Designing a minibinder against a c-type cytochrome

The target is a c-type cytochrome from Alloalcanivorax marinus, possibly one domain of the full protein.

Target sequence: MARALPDTLPALTADADTLDRGRDLYNDNCGICHGFSALGGGVVPDLRYLDEQGHQAFPAIVAGLYADKGMPSFAGDLSLEQVKAIHKYLIKRTGDLRRELQSAP

The starting binder has 86 residues: MIEEIKKYKFSKEEKKFMKKFEKENPKFARKFKEMPDEGLAILIENMIELVKEYQKNGYDEDNILKMILFAQFAKFILYQKLKKNQ

Predicted complex (target, then binder):
Amino acid sequence: MARALPDTLPALTADADTLDRGRDLYNDNCGICHGFSALGGGVVPDLRYLDEQGHQAFPAIVAGLYADKGMPSFAGDLSLEQVKAIHKYLIKRTGDLRRELQSAP
Amino acid sequence: MIEEIKKYKFSKEEKKFMKKFEKENPKFARKFKEMPDEGLAILIENMIELVKEYQKNGYDEDNILKMILFAQFAKFILYQKLKKNQ
Repeated sequence: MARALPDTLPALTADADTLDRGRDLYNDNCGICHGFSALGGGVVPDLRYLDEQGHQAFPAIVAGLYADKGMPSFAGDLSLEQVKAIHKYLIKRTGDLRRELQSAP
Repeated sequence: MIEEIKKYKFSKEEKKFMKKFEKENPKFARKFKEMPDEGLAILIENMIELVKEYQKNGYDEDNILKMILFAQFAKFILYQKLKKNQ
């Protein structure tokens, strides 16, 4: 079996406007390095496969926790609310991938 | 990557283009300059691998071009950082 998605995801409690904002912020800030629309292809950290630790540490990672590992800080560019919108978009994208994999031939 | 960047020679035209690109992309210019050199080198390697994956899968060519340009920009910034230490 290929890479398994986590069995548990954070609950996605976001309206359509928040998800639209999260998508646009993701593509403007993250897509160039992680793949547009979160299509990471398995080589760079594919954010659709973010694990439990990654979800819990998501604001810290975006704020520069791993700058020495190739993930720049967005602390001066994105507000906490913008980071939350991006995070919700990524949870949605994991869900989309899960549904895609479950319906594959 | 760092060894390769130290030896890379940017042409006069490439430098002119990248300085214009830097002016047009101040957010990412600042971010790449602020990163530790080893972190930026890892970022560049990861971006190159992502480009290869996109090309292999036939994803949107406009996105591929944009990724290539930003990877070259990151290399330019790393080059500048390493040259400053010589």

The site spans two stretches of the target. One runs from a helical segment containing I32 and C33 into a glycine-rich loop containing F36 and V43. The other runs from helical A67 through a loop containing P72 and D77.

Every structure and outcome here is computed, with no experimental measurement behind it. Edits always refer to the binder, and each variant is compared with the baseline, the best design so far.

1. I5L/K27R/E53F/K75I. I5 and K75 have no lasting target contact, K27 hydrogen-bonds to target N29 and touches D77, and E53 rests on target G41 and V43. Predicted affinity is essentially unchanged, so the starting design remains the baseline. R27 only grazes its partners, while F53 lies against target G40 and G41. Small effects may cancel, but a carboxylate at 53 appears dispensable.

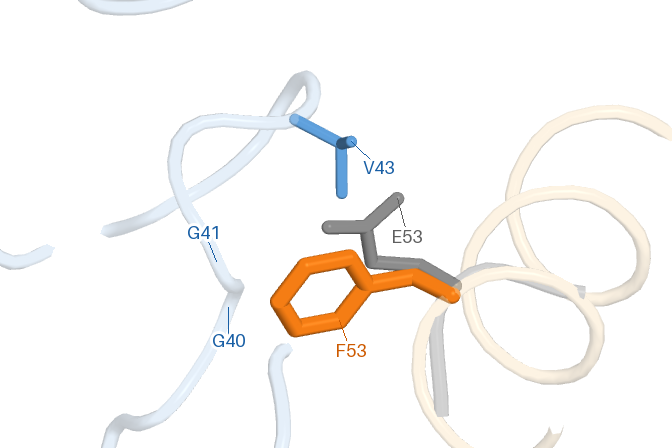
E53F near target G40, G41 and V43, with the old side chain gray, the new one orange and target residues blue. Each close-up shows one of several predicted models, with close polar atoms joined by dashes; some don't hold up in repeat predictions, and the text doesn't count them.

2. M35R/E49S/L50M/E53D. Binder M35, in a loop, sits on target G70 and P72. In helix 4, E49 has no regular partner, L50 covers target C33, H34 and G40, and E53 meets G41 and V43. The predicted loss is large, and no reliable pose emerges. Arginine against an uncharged patch and a more flexible side chain at 50 are possible causes.

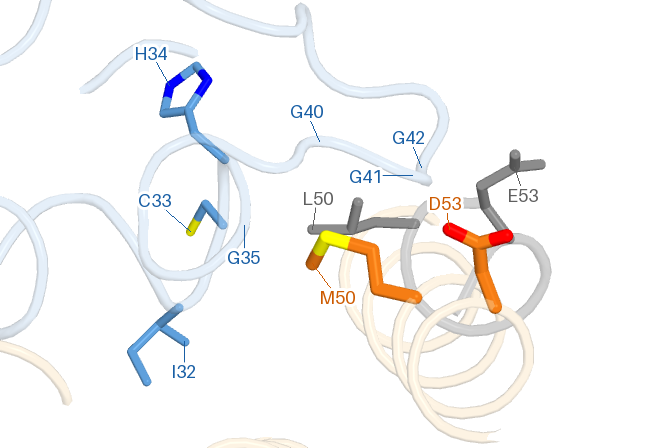
L50M and E53D with target I32 to G35 and G40 to G42.

3. M35L/N63E/K84A. M35 contacts target G70 and P72, N63 in helix 5 touches target F36, and K84 makes no persistent contact. Predicted affinity rises, and all three edits enter the baseline. L35 keeps the old contacts and adds target A67, while E63 stays on F36. Leucine may fit this shallow patch more snugly, though its contribution is not isolated.

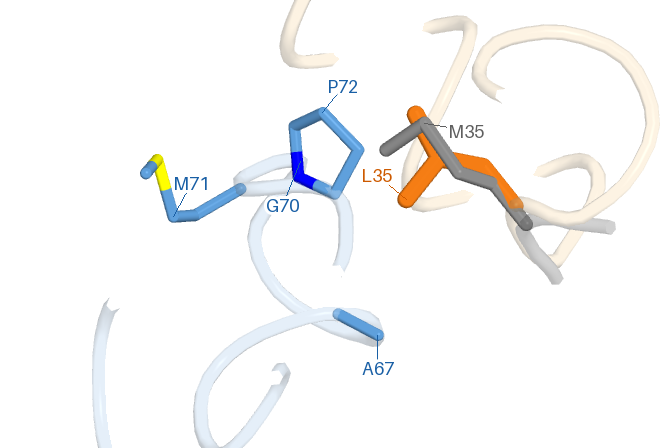
M35L beside target A67, G70, M71 and P72.

4. K31N/I42Y/F70V. K31, in helix 3, lies along target P72 and F74, hydrogen-bonds to the S73 backbone and forms a salt bridge with D77. Binder I42 touches target K69, and binder F70 covers target I32. The modelled interface deteriorates sharply. Y42 and V70 keep their partners, but N31 retains only P72. Asparagine is short and neutral, so losing lysine's reach and charge probably contributes.

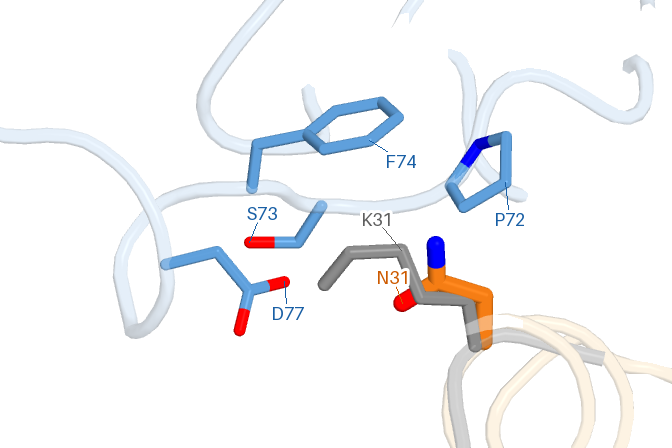
K31N with target P72, S73, F74 and D77.

5. K27E/L43V/E53D/M67F. K27 bonds to target N29 and touches D77, L43 contacts target C33 and G70, E53 meets target G41 and V43, and M67 lies on target I32 and F36. Predicted affinity falls steeply, with no dependable pose to inspect. Glutamate could be repelled by target D77, and phenylalanine could crowd position 67, but both are guesses.

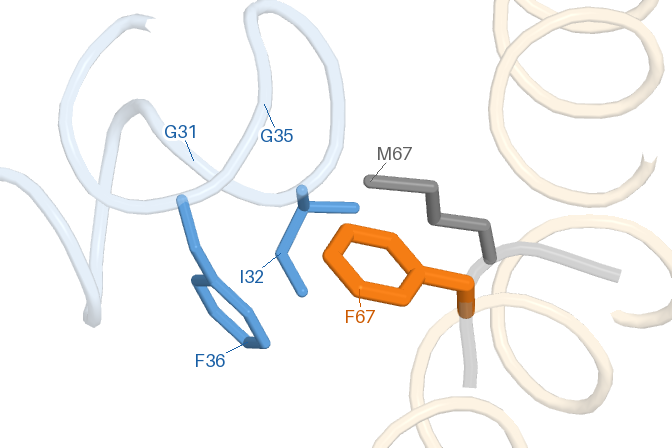
M67F near target G31, I32, G35 and F36.

6. F28Y/L43V/E63A/M67I. Binder F28 rests on target N29 and I32, and L43 on target C33 and G70. E63 and M67 share target F36, with M67 also reaching I32. The result is a large predicted loss. Y28 hydrogen-bonds to the backbone of target D28 and N29, and A63 and I67 keep their partners, but V43 and the unedited M47 both leave target C33. The new hydrogen bonds seemingly cannot offset thinner nonpolar packing.

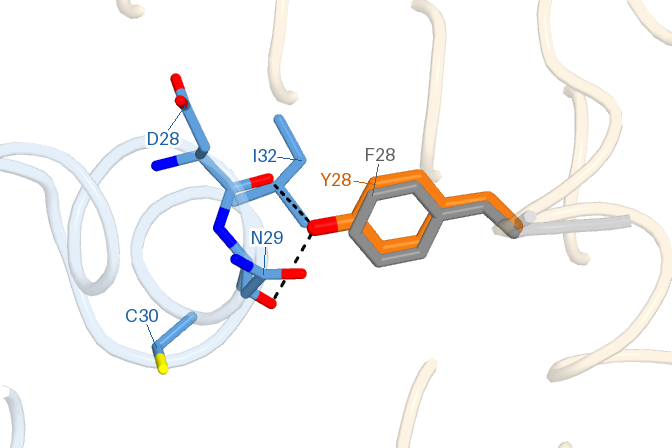
F28Y beside target D28, N29, C30 and I32.

7. E53A/N57K/M67L. E53 touches target G41 and V43, N57 has no stable partner, and M67 contacts target I32 and F36. This brings a predicted gain and becomes the baseline. A53 holds on to V43, K57 brushes G41, and L67 keeps both hydrophobic partners. Removing a carboxylate beside a nonpolar loop may help, although variant 1 did so without benefit, and leucine's shape at 67 could matter too.

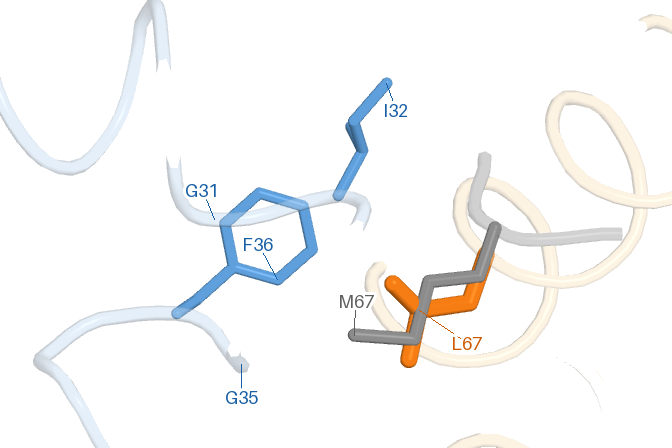
M67L with target G31, I32, G35 and F36.

8. L35M/G39A/M47K/L50N. Binder L35 covers target A67, G70 and P72, and binder G39 skims target A67 to G70. M47 touches target C33, while L50 spans C33 to G35 and G40. Predicted affinity drops heavily and the binder shifts position. N50 loses steady contact and M35 keeps only P72, although K47 hydrogen-bonds to the C33 backbone. Polar side chains probably suit this central hydrophobic contact poorly.

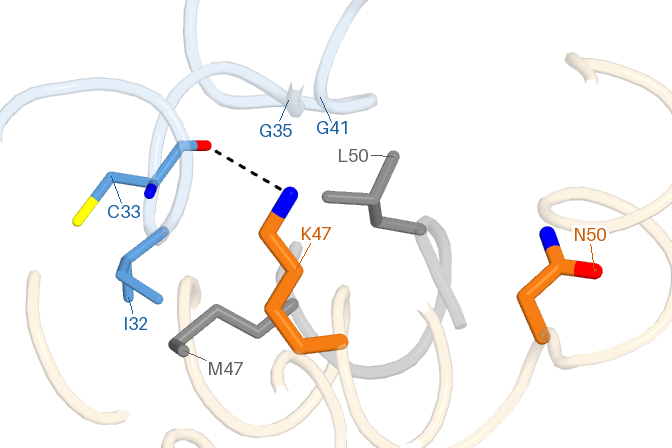
L50N and M47K with target I32, C33, G35 and G41, the baseline binder superposed on the variant's pose.

9. P26K/K66I/I68T/Q72K. Of these binder residues, only K66 regularly touches the target, at F36. The modelled interface improves, and all four edits are carried forward. I66 still meets F36, and the others remain off the interface. Isoleucine may suit the aromatic ring better, and replacing proline may steady helix 3, but the contacts alone do not explain the gain.

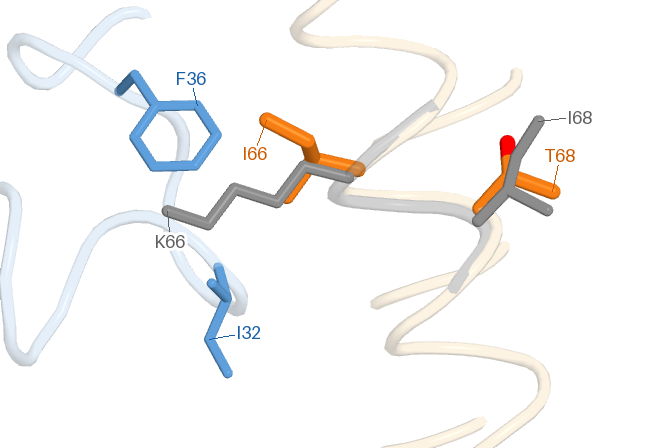
K66I and I68T with target I32 and F36.

10. L35T/E38R/I42A/E63I. L35 sits on target A67, G70 and P72, E38 has no consistent contact, I42 leans on target K69, and E63 meets target F36. A large predicted loss follows. I63 keeps F36, but T35, R38 and A42 make only glancing contacts. The smaller side chains at 35 and 42 probably leave this edge underpacked.

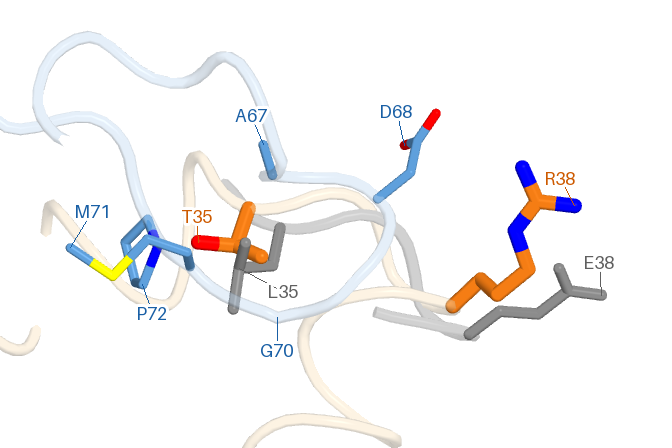
L35T and E38R near target A67, D68, G70, M71 and P72.

11. F28L/M47L/L50A/F70K. Binder F28 and F70 both contact target I32, while M47 and L50 share target C33. Predicted affinity plunges, and the complex has no trustworthy pose. Shrinking positions 28 and 50 while putting a charge at 70 plausibly dismantles the hydrophobic cover over these neighbouring target residues.

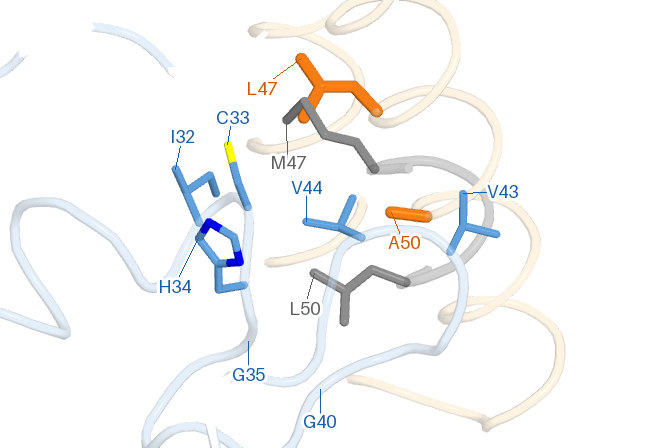
L50A and M47L with target I32 to G35, G40, V43 and V44.

12. K31M/L35M/P36A/L50K. K31 engages target P72 to F74 and D77, L35 and P36 share target A67, and L50 lies over target C33 to G35 and G40. The predicted loss is severe, leaving the pose uncertain. Methionine cannot form the salt bridge, and lysine at 50 would probably bury a charge; either might account for it.

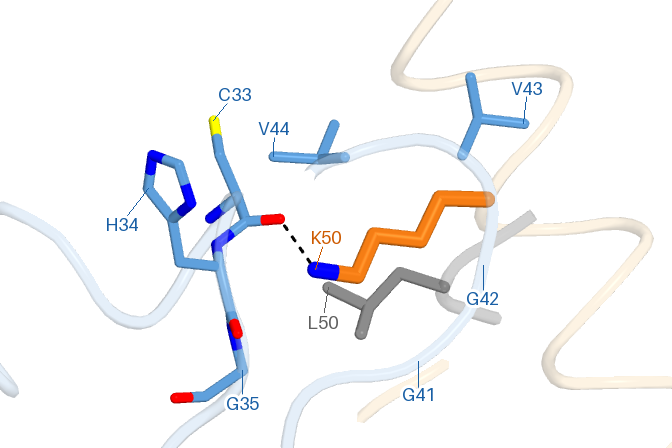
L50K beside target C33 to G35 and G41 to V44.

13. K27Y/F28E/L50F/Y54L. K27 bonds to target N29, F28 touches N29 and I32, and L50 covers target C33 to G35 and G40. Y54 rests on target G35 and L39 and hydrogen-bonds to the F36 and L39 backbone. Predicted affinity falls a long way, without a credible pose. Leucine cannot reproduce tyrosine's side-chain hydrogen bonds, glutamate is a poor partner for I32, and phenylalanine may be too bulky at 50, so several causes are possible.

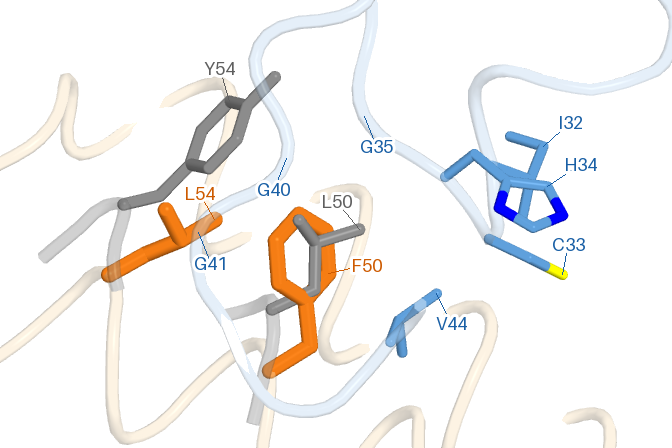
L50F and Y54L with target I32 to G35, G40, G41 and V44.

14. E38P/K57E/Y59F. E38 has no lasting partner, K57 now rests on target G41, and Y59, in a loop, grazes target L39. This gives a predicted loss. F59 behaves like the tyrosine, but E57 disengages, A53 leaves target G41 and V43, and I66 leaves target F36. The charge reversal may loosen the end of helix 4, though proline at 38 could also disturb that helix.

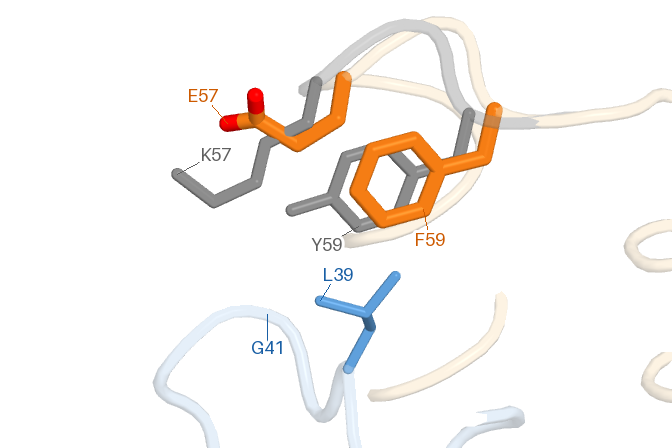
K57E and Y59F near target L39 and G41.

15. E38N/I42F/L43I/E63R. E38 is free of steady contact, I42 touches target K69, L43 contacts target C33 and G70, and E63 meets target F36. The modelled interface deteriorates greatly. I43 keeps its partners and R63 adds a hydrogen bond to target S37, but F42 hardly reaches K69. Binder L35 also loses target A67, and L50 loses target H34. Altered shapes at 42 and 43 may unsettle the surrounding packing.

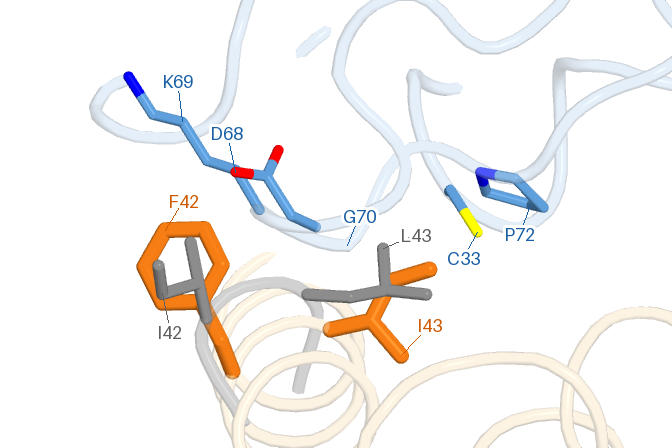
L43I and I42F with target C33, D68, K69, G70 and P72.

16. K31Q/L35M/E63H/F70G. K31 grips target P72 to F74 and D77, L35 covers target A67, G70 and P72, E63 touches target F36, and F70 lies on target I32. Predicted affinity falls. Q31 keeps F74 and trades the D77 salt bridge for a hydrogen bond, M35 loses A67, H63 stays on F36, and the new glycine scarcely touches I32. Glutamine's partial imitation of lysine might explain why the drop is smaller than in variants 4 and 12.

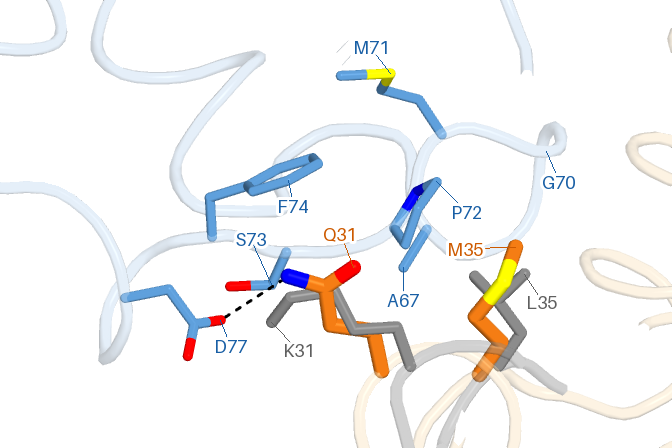
K31Q and L35M with target A67, G70 to F74 and D77.

The best design is variant 9, carrying P26K/M35L/E53A/N57K/N63E/K66I/M67L/I68T/Q72K/K84A. It shows a large predicted gain over the start and a confidently modelled interface.

Final sequence: MIEEIKKYKFSKEEKKFMKKFEKENKKFARKFKELPDEGLAILIENMIELVKAYQKKGYDEDEILILTLFAKFAKFILYQKLKANQ

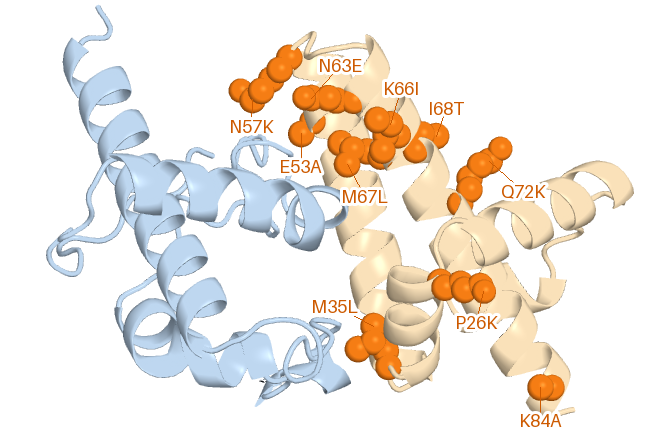
The final complex, with the target pale blue, the binder pale orange and side chains that differ from the start as orange spheres.

What does this target want? Since edits always came in groups, preferences at single positions are inferences. The predictions favor hydrophobic cover over target I32, C33 and F36: phenylalanine at binder 28 and 70, leucine at 43, 50 and 67, methionine at 47 and isoleucine at 66. Every variant replacing L50 or L43 shows a large predicted loss, even with a similar side chain. At the other stretch, they favor binder L35 against target A67, G70 and P72, and binder I42 against target K69.

The favored polar anchors are binder K31, reaching target D77 and the S73 backbone, and binder Y54, bonding to the target F36 and L39 backbone. Binder K27, A53, K57 and E63 complete the rim, where 53 appears to tolerate either a small or an aromatic nonpolar residue. The predictions argue against charges in the hydrophobic centre, shrinking its side chains, removing the charge at 31, and giving up close packing for an extra hydrogen bond.